# Reading a nanobody interface on a bacterial DUF2442 protein

Our target is a bacterial protein containing a DUF2442 domain, and the sequence we use may be just one domain of it.

Target sequence: MPDVTGVECLENHRLALTFEDGARRELDVTELVPFDGVFAPLRNQDYFRSVRVNSDIGTIVWPNGADFCPDVLYERSRPMGAAHAQTAGGAAARP

Our starting binder, a 118-residue nanobody: QVKLEESGGGLVQAGGSLRLSCAASGSISYVRYMGWFRQAPGKEREFVADINTYSGKTYYADSVKGRFTIYRDNYKNTVYLQMNSLKPEDTAVYYCNATDPLYGERYWGQGTQVTVSS

This is the structural model for those sequences.
Amino acid sequence: MPDVTGVECLENHRLALTFEDGARRELDVTELVPFDGVFAPLRNQDYFRSVRVNSDIGTIVWPNGADFCPDVLYERSRPMGAAHAQTAGGAAARP
Amino acid sequence: QVKLEESGGGLVQAGGSLRLSCAASGSISYVRYMGWFRQAPGKEREFVADINTYSGKTYYADSVKGRFTIYRDNYKNTVYLQMNSLKPEDTAVYYCNATDPLYGERYWGQGTQVTVSS
């Protein structure tokens, strides 16, 4: 199960995610959860853009602590392009 | 499928307390949030409280902060809502809710009535 190592906001409520295996994937957060309860602040674009990676738990988190399981992020996203190959003395694969 | 069973509702006087329970069963491995919403007659269903089933972090609507406490029993997959200092405006049907982002699914209990008399 790869952890998330990077996040970039795309347009609207879409994210580009980088995983530790080098995969770059995109998803639309509106397809994961309704924006109510703990997720209600995501309706605001400035708040949505405050998302960060919490490297201790290997996933994305918003300031109020809202997060997702990294397995779910991987399963529900789709590839953006070729997986990033990790270099080690040459080429390397990422988990 | 996730099934949710609520209990603990009833009639109580203003200033009193109740504890609601919600037991989850079924395919709960990816349920990330459990919590409570409520609906008063003629009003929209509104958020009350949530708990992250992984971290234990809690979230509350402003109208209940300091009066309500949500917590979880890890052994029984059960979430509780302790409601203190109840007011007549807390009168509503309280619905347990579970969120499973893997399937984009939201599950609801049948609801339990809470009535707070003045």
């Amino acid at each position: 199960m790869p952890d998330v190592t990077g996040v970039e906001c795309l347009e609207n409520h879409r994210l580009a995610l980088t995983f530790e295996d080098g995969a770059r994937r995109e998803l639309d957060v509106t397809e994961l959860v309704p924006f109510d309860g703990v997720f209600a602040p995501l309706r605001n674009q400035d708040y949505f853009r405050s998302v960060r990676v919490n490297s201790d738990i290997g996933t994305i988190v918003w300031p109020n602590g809202a997060d997702f399981c990294p397995d779910v992020l991987y399963e529900r996203s789709r590839p953006m392009g070729a997986a990033h190959a990790q270099t080690a003395g040459g080429a390397a694969a990422r988990p | 499928q996730v099934k949710l069973e609520e209990s603990g509702g009833g009639l109580v006087q203003a200033g009193g307390s109740l504890r609601l329970s919600c037991a989850a069963s079924g395919s709960i491995s990816y349920v990330r949030y459990m919590g409570w919403f409520r609906q008063a007659p003629g009003k929209e269903r509104e958020f009350v409280a949530d708990i992250n089933t992984y971290s234990g972090k809690t979230y509350y609507a402003d109208s209940v902060k300091g009066r309500f406490t949500i917590y979880r029993d890890n052994y029984k997959n059960t979430v509780y809502l302790q409601m203190n200092s109840l007011k007549p405006e807390d009168t509503a049907v309280y619905y347990c809710n579970a969120t499973d982002p893997l399937y984009g699914e939201r599950y609801w209990g049948q609801g339990t009535q809470v009535t707070v008399s003045s």

The site combines loops and helices. The target's loops supply the stretches from Val33 to Val38 and from Asn64 to Cys69, including the acidic Asp36 and Asp67. Its helices add Glu31, Leu32, Phe39, Asp71, Val72, Glu75 and Arg76.

We number residues sequentially along each chain, without an antibody numbering scheme. Every structure and outcome here is computed, and nothing is measured in the lab. Each design makes substitutions in the current lead, the best binder so far, and is compared with it.

## 1. Arg32 to Lys, Gly104 to Ile

We begin with Arg32 in CDR1, which forms a salt bridge with target Asp67 and rests against target Cys69. Gly104 in CDR3 only grazes the target's Glu31, Leu32 and Arg76. With both replaced, predicted affinity decreases sharply, and no reliable pose emerges. Lysine offers fewer hydrogen bonds than arginine, and isoleucine may crowd the loop, but we cannot separate the two effects.

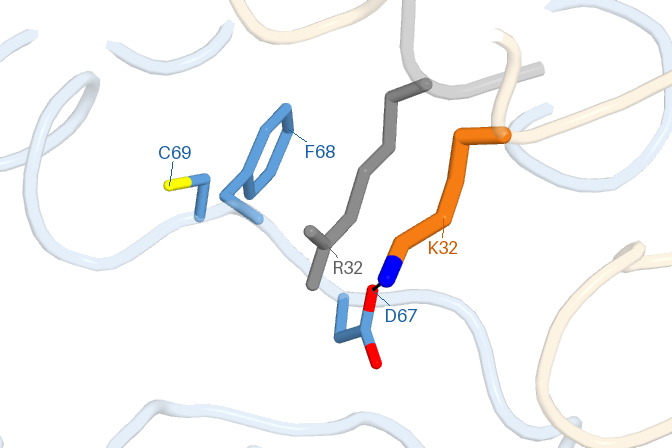
Arg32 to Lys near target Asp67, Phe68 and Cys69, with the old side chain gray, the new one orange and target residues blue. Here and below, any dashes link polar atoms that lie close in one sampled model; a bond that most other predictions lack is treated as absent in the text.

## 2. Tyr103 to Phe

Tyr103, in CDR3, just brushes target Arg76, and phenylalanine removes only its hydroxyl. The design comes out behind in the prediction, with an uncertain pose. So faint a contact does not explain the loss.

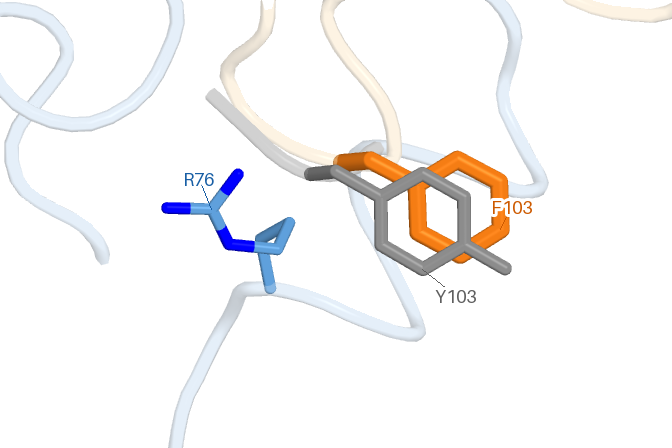
Tyr103 to Phe beside target Arg76.

## 3. Lys57 to Gly, Pro101 to Leu

Lys57 in CDR2 lies against target Gly65. Pro101 in CDR3 nestles among the target's Leu32, Val33 and Phe68, while its backbone hydrogen-bonds to target Arg76. Predicted affinity decreases, and the binder's placement is unclear. Both substitutions free up the backbone, which may leave the loops less well shaped for the site.

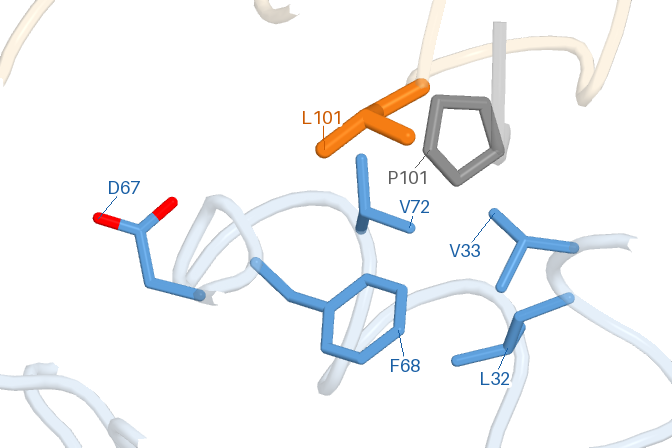
Pro101 to Leu among target Leu32, Val33, Phe68 and Val72.

## 4. Ile28 to Thr, Gly104 to Arg

Ile28 in CDR1 has no lasting contact with the target, and Gly104 sits at the edge of target Glu31, Leu32 and Arg76. This pair comes out far behind in the prediction and yields no dependable pose. Both designs that enlarge Gly104 fare badly, so the loop may need glycine's small size or flexibility, though neither changes it alone.

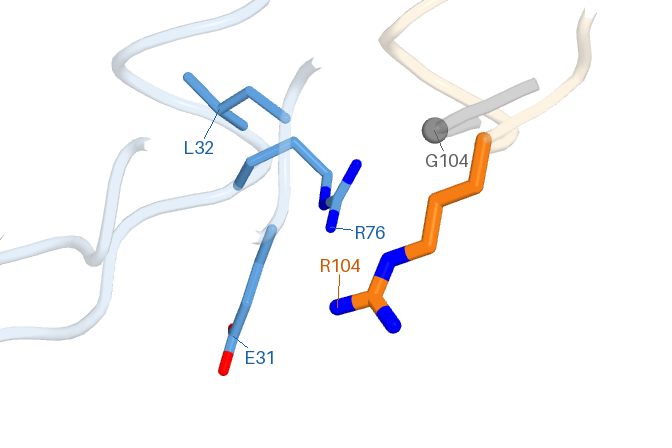
Gly104 to Arg near target Glu31, Leu32 and Arg76.

## 5. Arg32 to Lys, Tyr33 to Phe

These CDR1 neighbors share target Asp67: Arg32 pairs with its charge, and Tyr33 hydrogen-bonds to its side chain and backbone. The Tyr33 ring also meets target Val38 and Phe39. We see a large decrease in predicted affinity, without a trustworthy pose. Phenylalanine cannot supply the hydroxyl's bonds, a plausible cost, although lysine may contribute too.

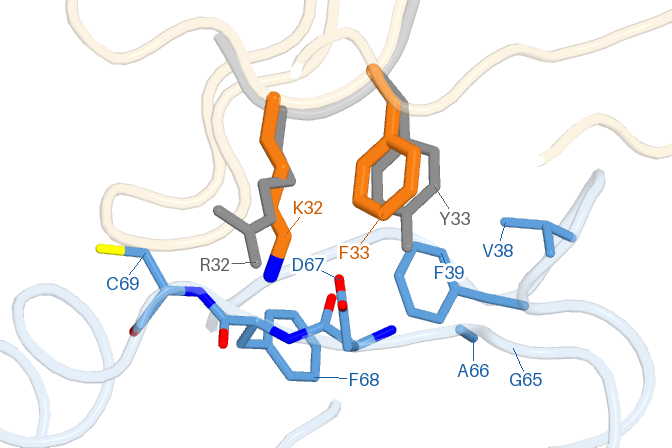
Tyr33 to Phe and Arg32 to Lys, overlaid on the lead's pose near target Val38, Phe39, Asp67 and Cys69.

## 6. Tyr33 to Asp, Tyr59 to Glu

Both tyrosines touch target Val38. Tyr33 also bonds to target Asp67, while Tyr59 in CDR2 lies along target Asn64 and Gly65, hydrogen-bonding to their backbone. The prediction puts this design far behind and cannot settle on a pose. Two aromatic surfaces give way to negative charges near target Asp67, so lost packing and repulsion are both likely.

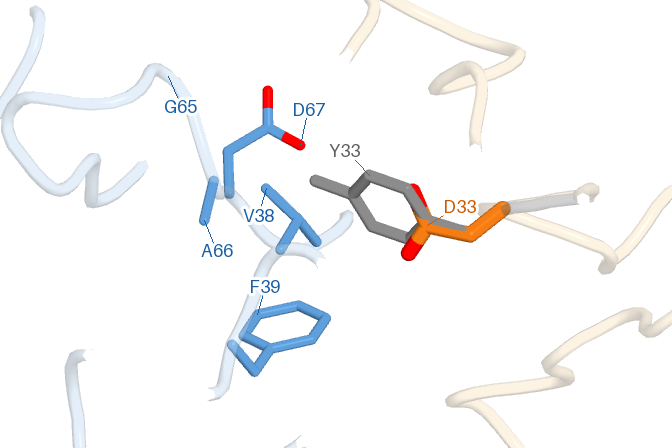
Tyr33 to Asp, overlaid on the lead's pose near target Val38, Phe39 and Asp67.

## 7. Lys57 to Arg, Leu102 to Ala

Lys57 touches target Gly65. Leu102 in CDR3 covers the target's Val72 and Glu75, and its backbone bonds to target Arg76. Predicted affinity decreases steeply, leaving the pose in doubt. Arginine preserves the charge, whereas alanine removes most of a hydrophobic side chain, making it the likelier, though unproven, cause.

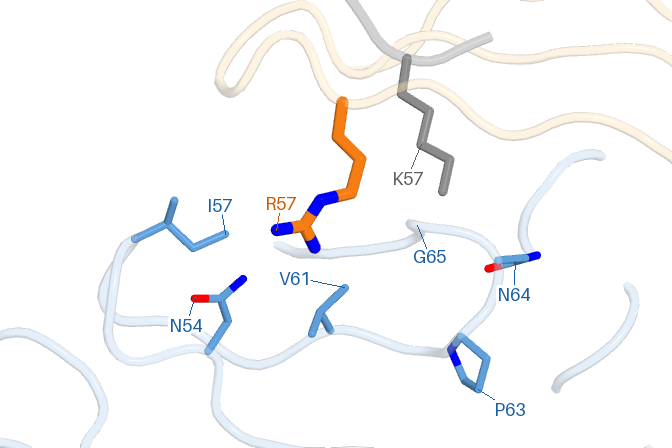
Lys57 to Arg near target Pro63, Asn64 and Gly65.

## 8. Asn52 to Arg, Pro101 to Tyr

Asn52 in CDR2 hydrogen-bonds to target Asp67, and Pro101 fits against target Leu32, Val33 and Phe68. The design comes out well behind in the prediction, with no convincing pose. Arginine might suit an aspartate in charge, but both replacements are much larger and either may overfill its space.

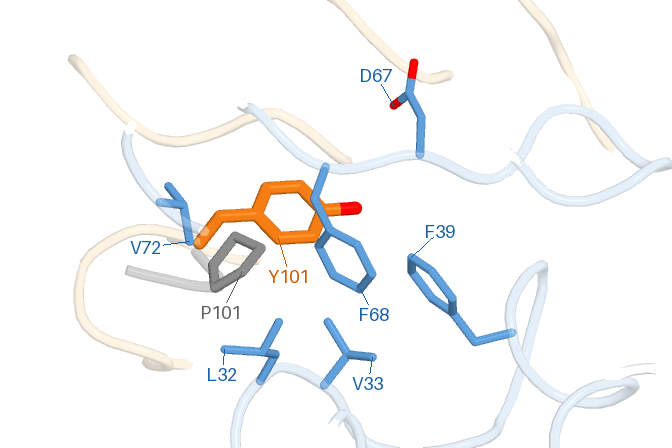
Pro101 to Tyr, overlaid on the lead's pose among target Leu32, Val33, Phe39 and Phe68.

## 9. Leu102 to Glu

Here we change only Leu102, which rests on the helix bearing target Val72 and Glu75. Predicted affinity decreases greatly, and the pose is unresolved. A carboxylate is probably a poor cover for the valine and may be repelled by the target's glutamate.

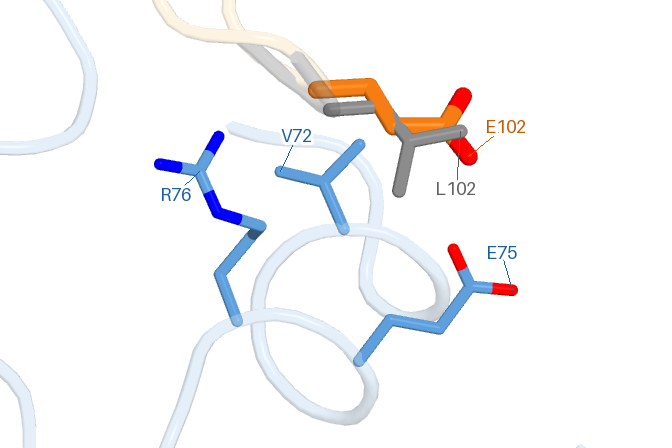
Leu102 to Glu beside target Val72, Glu75 and Arg76.

## 10. Tyr59 to Leu

Tyr59 spans target Val38, Asn64 and Gly65, bonding to the backbone of the latter two. With leucine, the design lands far behind in the prediction and has no reliable placement. Hydrophobicity alone seems insufficient here, perhaps because a branched chain cannot lie along the target's loop as a flat ring does.

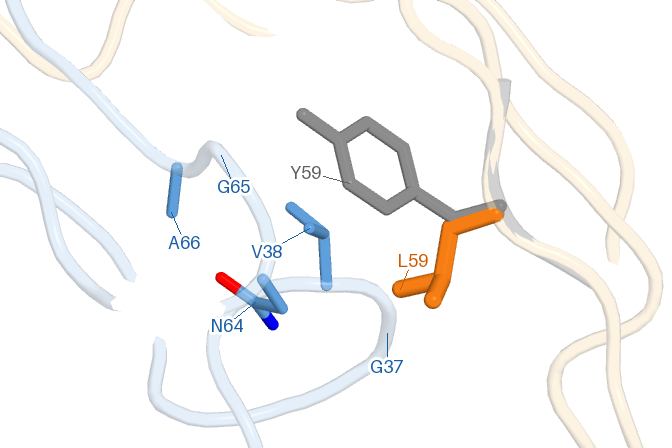
Tyr59 to Leu, overlaid on the lead's pose near target Val38, Asn64, Gly65 and Ala66.

## 11. Asp50 to Trp, Pro101 to Val

Asp50 in CDR2 makes only glancing contact with target Val38, while Pro101 sits against target Leu32, Val33 and Phe68. The result is a large decrease in predicted affinity and an uncertain pose. Tryptophan may be too bulky, and valine lacks proline's constraining ring. Every design replacing Pro101 has lost ground, but always with a second substitution.

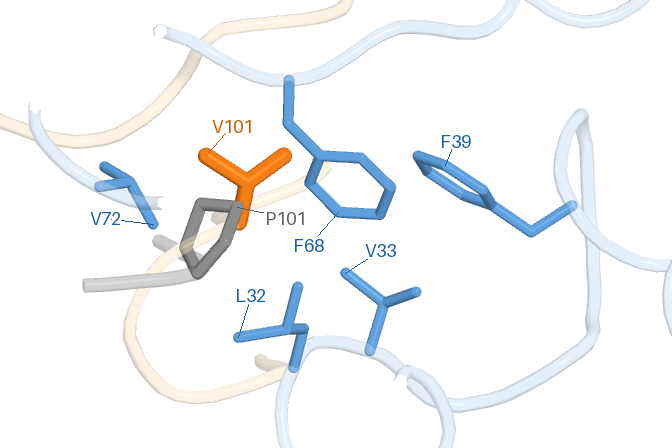
Pro101 to Val among target Leu32, Val33, Phe68 and Val72.

## 12. Tyr30 to Glu, Tyr33 to Phe

In CDR1, Tyr30 leans on target Val72, and Tyr33 links target Val38 and Phe39 with Asp67. Again the design comes out far behind in the prediction, with no clear pose. The missing Tyr33 hydroxyl is a recurring suspect, but adding negative charge near an acidic helix could also be costly.

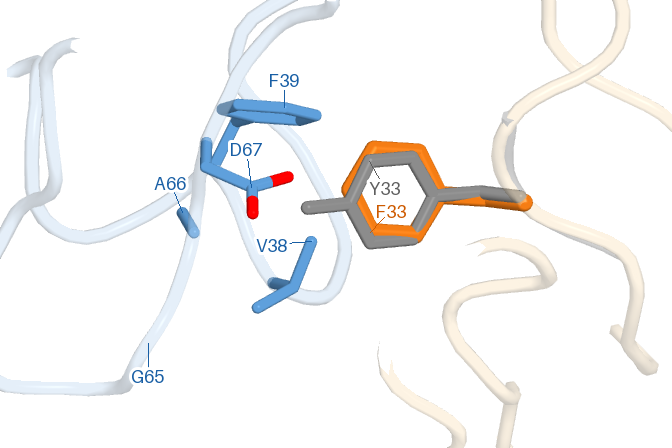
Tyr33 to Phe, overlaid on the lead's pose near target Val38, Phe39 and Asp67.

## 13. Thr99 to Phe

Thr99 in CDR3 lightly touches target Val33. Predicted affinity decreases sharply with phenylalanine, and we get no dependable pose. The neighborhood is hydrophobic, so the trouble is probably the ring's size or shape.

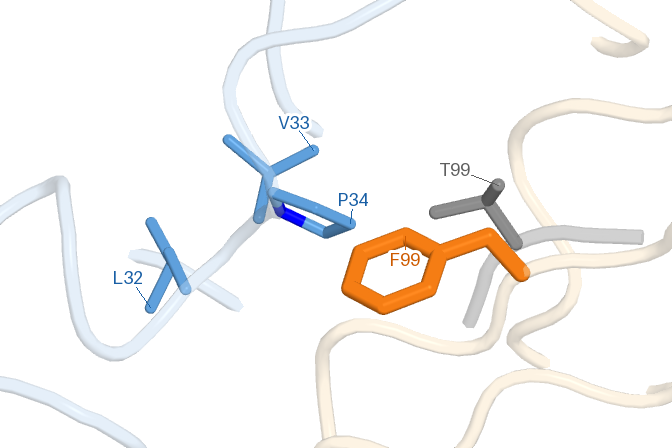
Thr99 to Phe near target Leu32, Val33 and Pro34.

## 14. Tyr59 to Phe

We return to Tyr59, with its ring on target Val38 and its hydrogen bonds to the backbone of target Asn64 and Gly65. This time predicted affinity increases, and the design becomes the current lead.

Phe59 loses those bonds but still lies against all three residues and now reaches target Ala66. The binder's framework Phe47 also picks up target Val38. Taken with the leucine and glutamate results, this suggests that the ring is what matters, and that it may settle better without a hydroxyl.

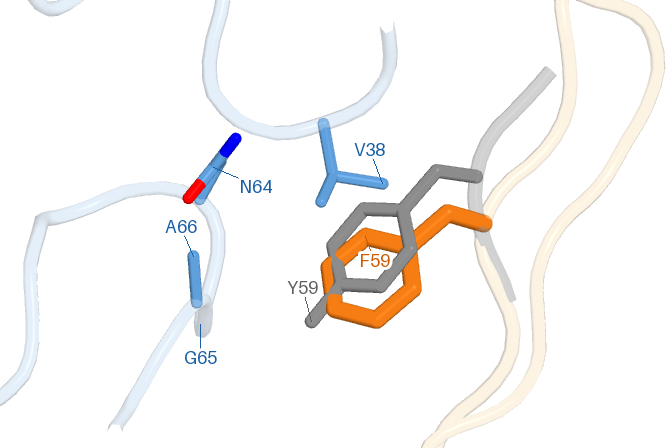
Tyr59 to Phe against target Val38, Asn64, Gly65 and Ala66.

## 15. Thr99 to Ile, Leu102 to Phe

Both positions are in CDR3, where Thr99 skims target Val33 and Leu102 covers target Val72 and Glu75. The pair comes out ahead in the prediction, and we carry both forward alongside Phe59.

Ile99 sits against target Val33 and Pro34, plausibly because it keeps threonine's branched shape while adding nonpolar surface. Phe102 retains leucine's partners and the backbone bond to target Arg76. This design alone cannot divide the credit.

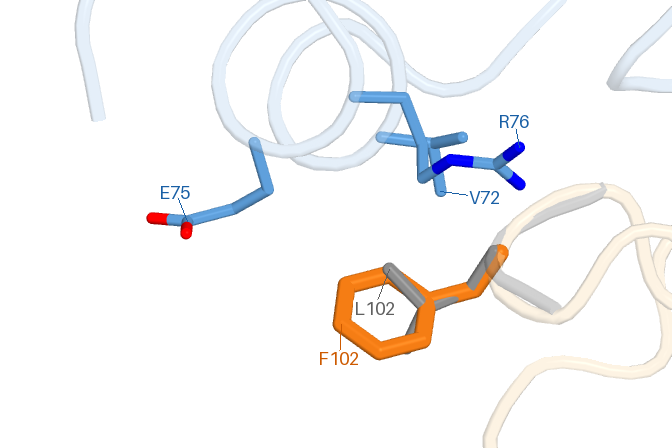
Leu102 to Phe beside target Val72, Glu75 and Arg76.

## 16. Ser55 to Asn, Tyr103 to Phe

Ser55 in CDR2 has no persistent target contact, and Tyr103 still only brushes target Arg76. Predicted affinity increases, so both substitutions join the current lead.

Asn55 hydrogen-bonds to target Asp67, and the binder's Tyr54 now bonds to that residue's side chain and backbone. In exchange, Arg32 loses its salt bridge there and Tyr33 its bond to the side chain. Tyr33 gains target Val33, while Phe59 leaves target Asn64.

Phe103 remains peripheral and was unfavorable by itself in design 2. The rearrangement around Asn55 is therefore the likelier explanation, although the background has changed and Asn55 is not tested alone.

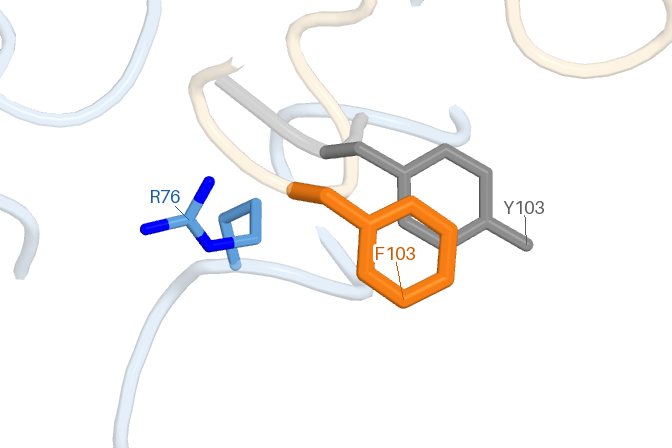
Tyr103 to Phe beside target Arg76.

## 17. Asn55 to Thr, Phe102 to Leu

In the current lead, Asn55 bonds to target Asp67, and Phe102 extends across target Asp71, Val72 and Glu75. Replacing them puts the design behind in the prediction.

Thr55 hardly reaches target Asp67, and Leu102 misses target Asp71. The binder's Tyr54 loses its bonds to Asp67, while Arg32 regains its salt bridge there and Tyr30 returns to target Val72. The interface seems to slip toward its earlier arrangement, and either substitution could be responsible.

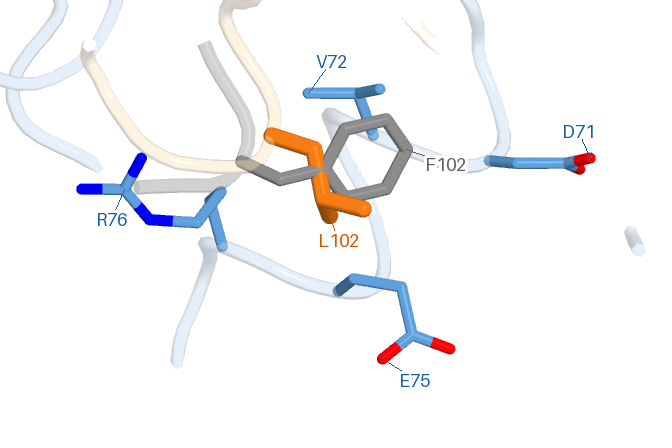
Phe102 to Leu near target Asp71, Val72, Glu75 and Arg76.

## 18. Phe102 to Leu

Now Asn55 stays, and we replace only Phe102, which covers target Asp71, Val72 and Glu75. Predicted affinity decreases, so the current lead keeps phenylalanine.

Leucine again misses target Asp71. Tyr54 again loses its bonds to target Asp67, as Arg32 and Tyr33 resume their earlier ones. Here we can credit the ring itself, which probably covers more of the helix and helps position the binder so that CDR2 engages as well.

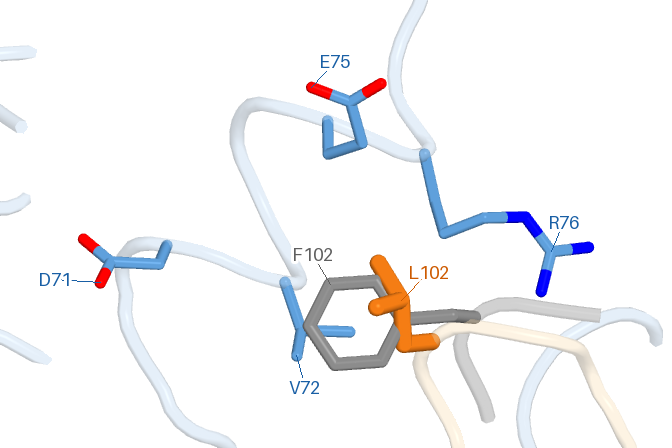
Phe102 to Leu near target Asp71, Val72, Glu75 and Arg76.

## 19. Arg32 to Gln, Ile99 to Phe

Arg32 now forms its salt bridge with target Asp71 and still touches target Cys69, while Ile99 rests on target Pro34. The design comes out far behind in the prediction, and the current lead stands.

Gln32 bonds to the backbone of target Cys69 but has no charge to offer. Phe99 touches target Val33 and Pro34, yet Tyr54 loses its bonds to target Asp67. The missing salt bridge may matter, as may a ring that was already unfavorable in design 13.

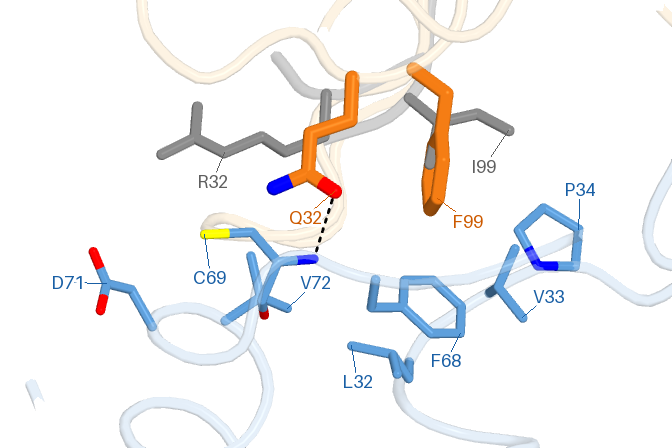
Ile99 to Phe and Arg32 to Gln near target Val33, Pro34, Cys69 and Asp71.

## The best design overall

Design 16 is our best, far ahead of the start in the prediction and with a confidently modelled interface. It carries Ser55 to Asn, Tyr59 to Phe, Thr99 to Ile, Leu102 to Phe and Tyr103 to Phe.

Its sequence: QVKLEESGGGLVQAGGSLRLSCAASGSISYVRYMGWFRQAPGKEREFVADINTYNGKTFYADSVKGRFTIYRDNYKNTVYLQMNSLKPEDTAVYYCNAIDPFFGERYWGQGTQVTVSS

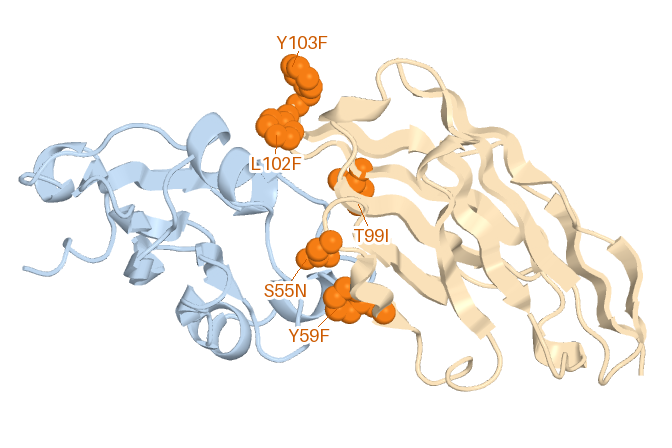
The whole final complex, with the target pale blue, the binder pale orange and side chains that differ from the start as orange spheres.

## What this target wants

The predictions favor well-fitted nonpolar side chains around a polar center. The clearest preferences are for phenylalanine at binder position 59, over target Val38, Gly65 and Ala66, and at 102, along the target's helix. Position 99 appears to suit a branched residue such as isoleucine beside target Pro34. Pro101 and Gly104 seem best kept, though that evidence comes from paired substitutions.

At the center, target Asp67 takes hydrogen bonds from the binder's Tyr33, Tyr54 and Asn55, and a salt bridge from Lys57. Binder Arg32 and Arg106 pair with target Asp71 and Asp36, respectively, while framework Phe37 and Phe47 cover the target's loop around Gly37. Arg106 and those framework rings are untested, so their roles rest on the modelled structure.

The predictions disfavor glutamate at binder position 102, leucine at 59 and a bulky ring at 99, and, less directly, losing the Arg32 side chain or the Tyr33 hydroxyl. They favor keeping hydrogen-bond donors and positive charges facing the target's aspartates, with flat rings where the surface has room for them.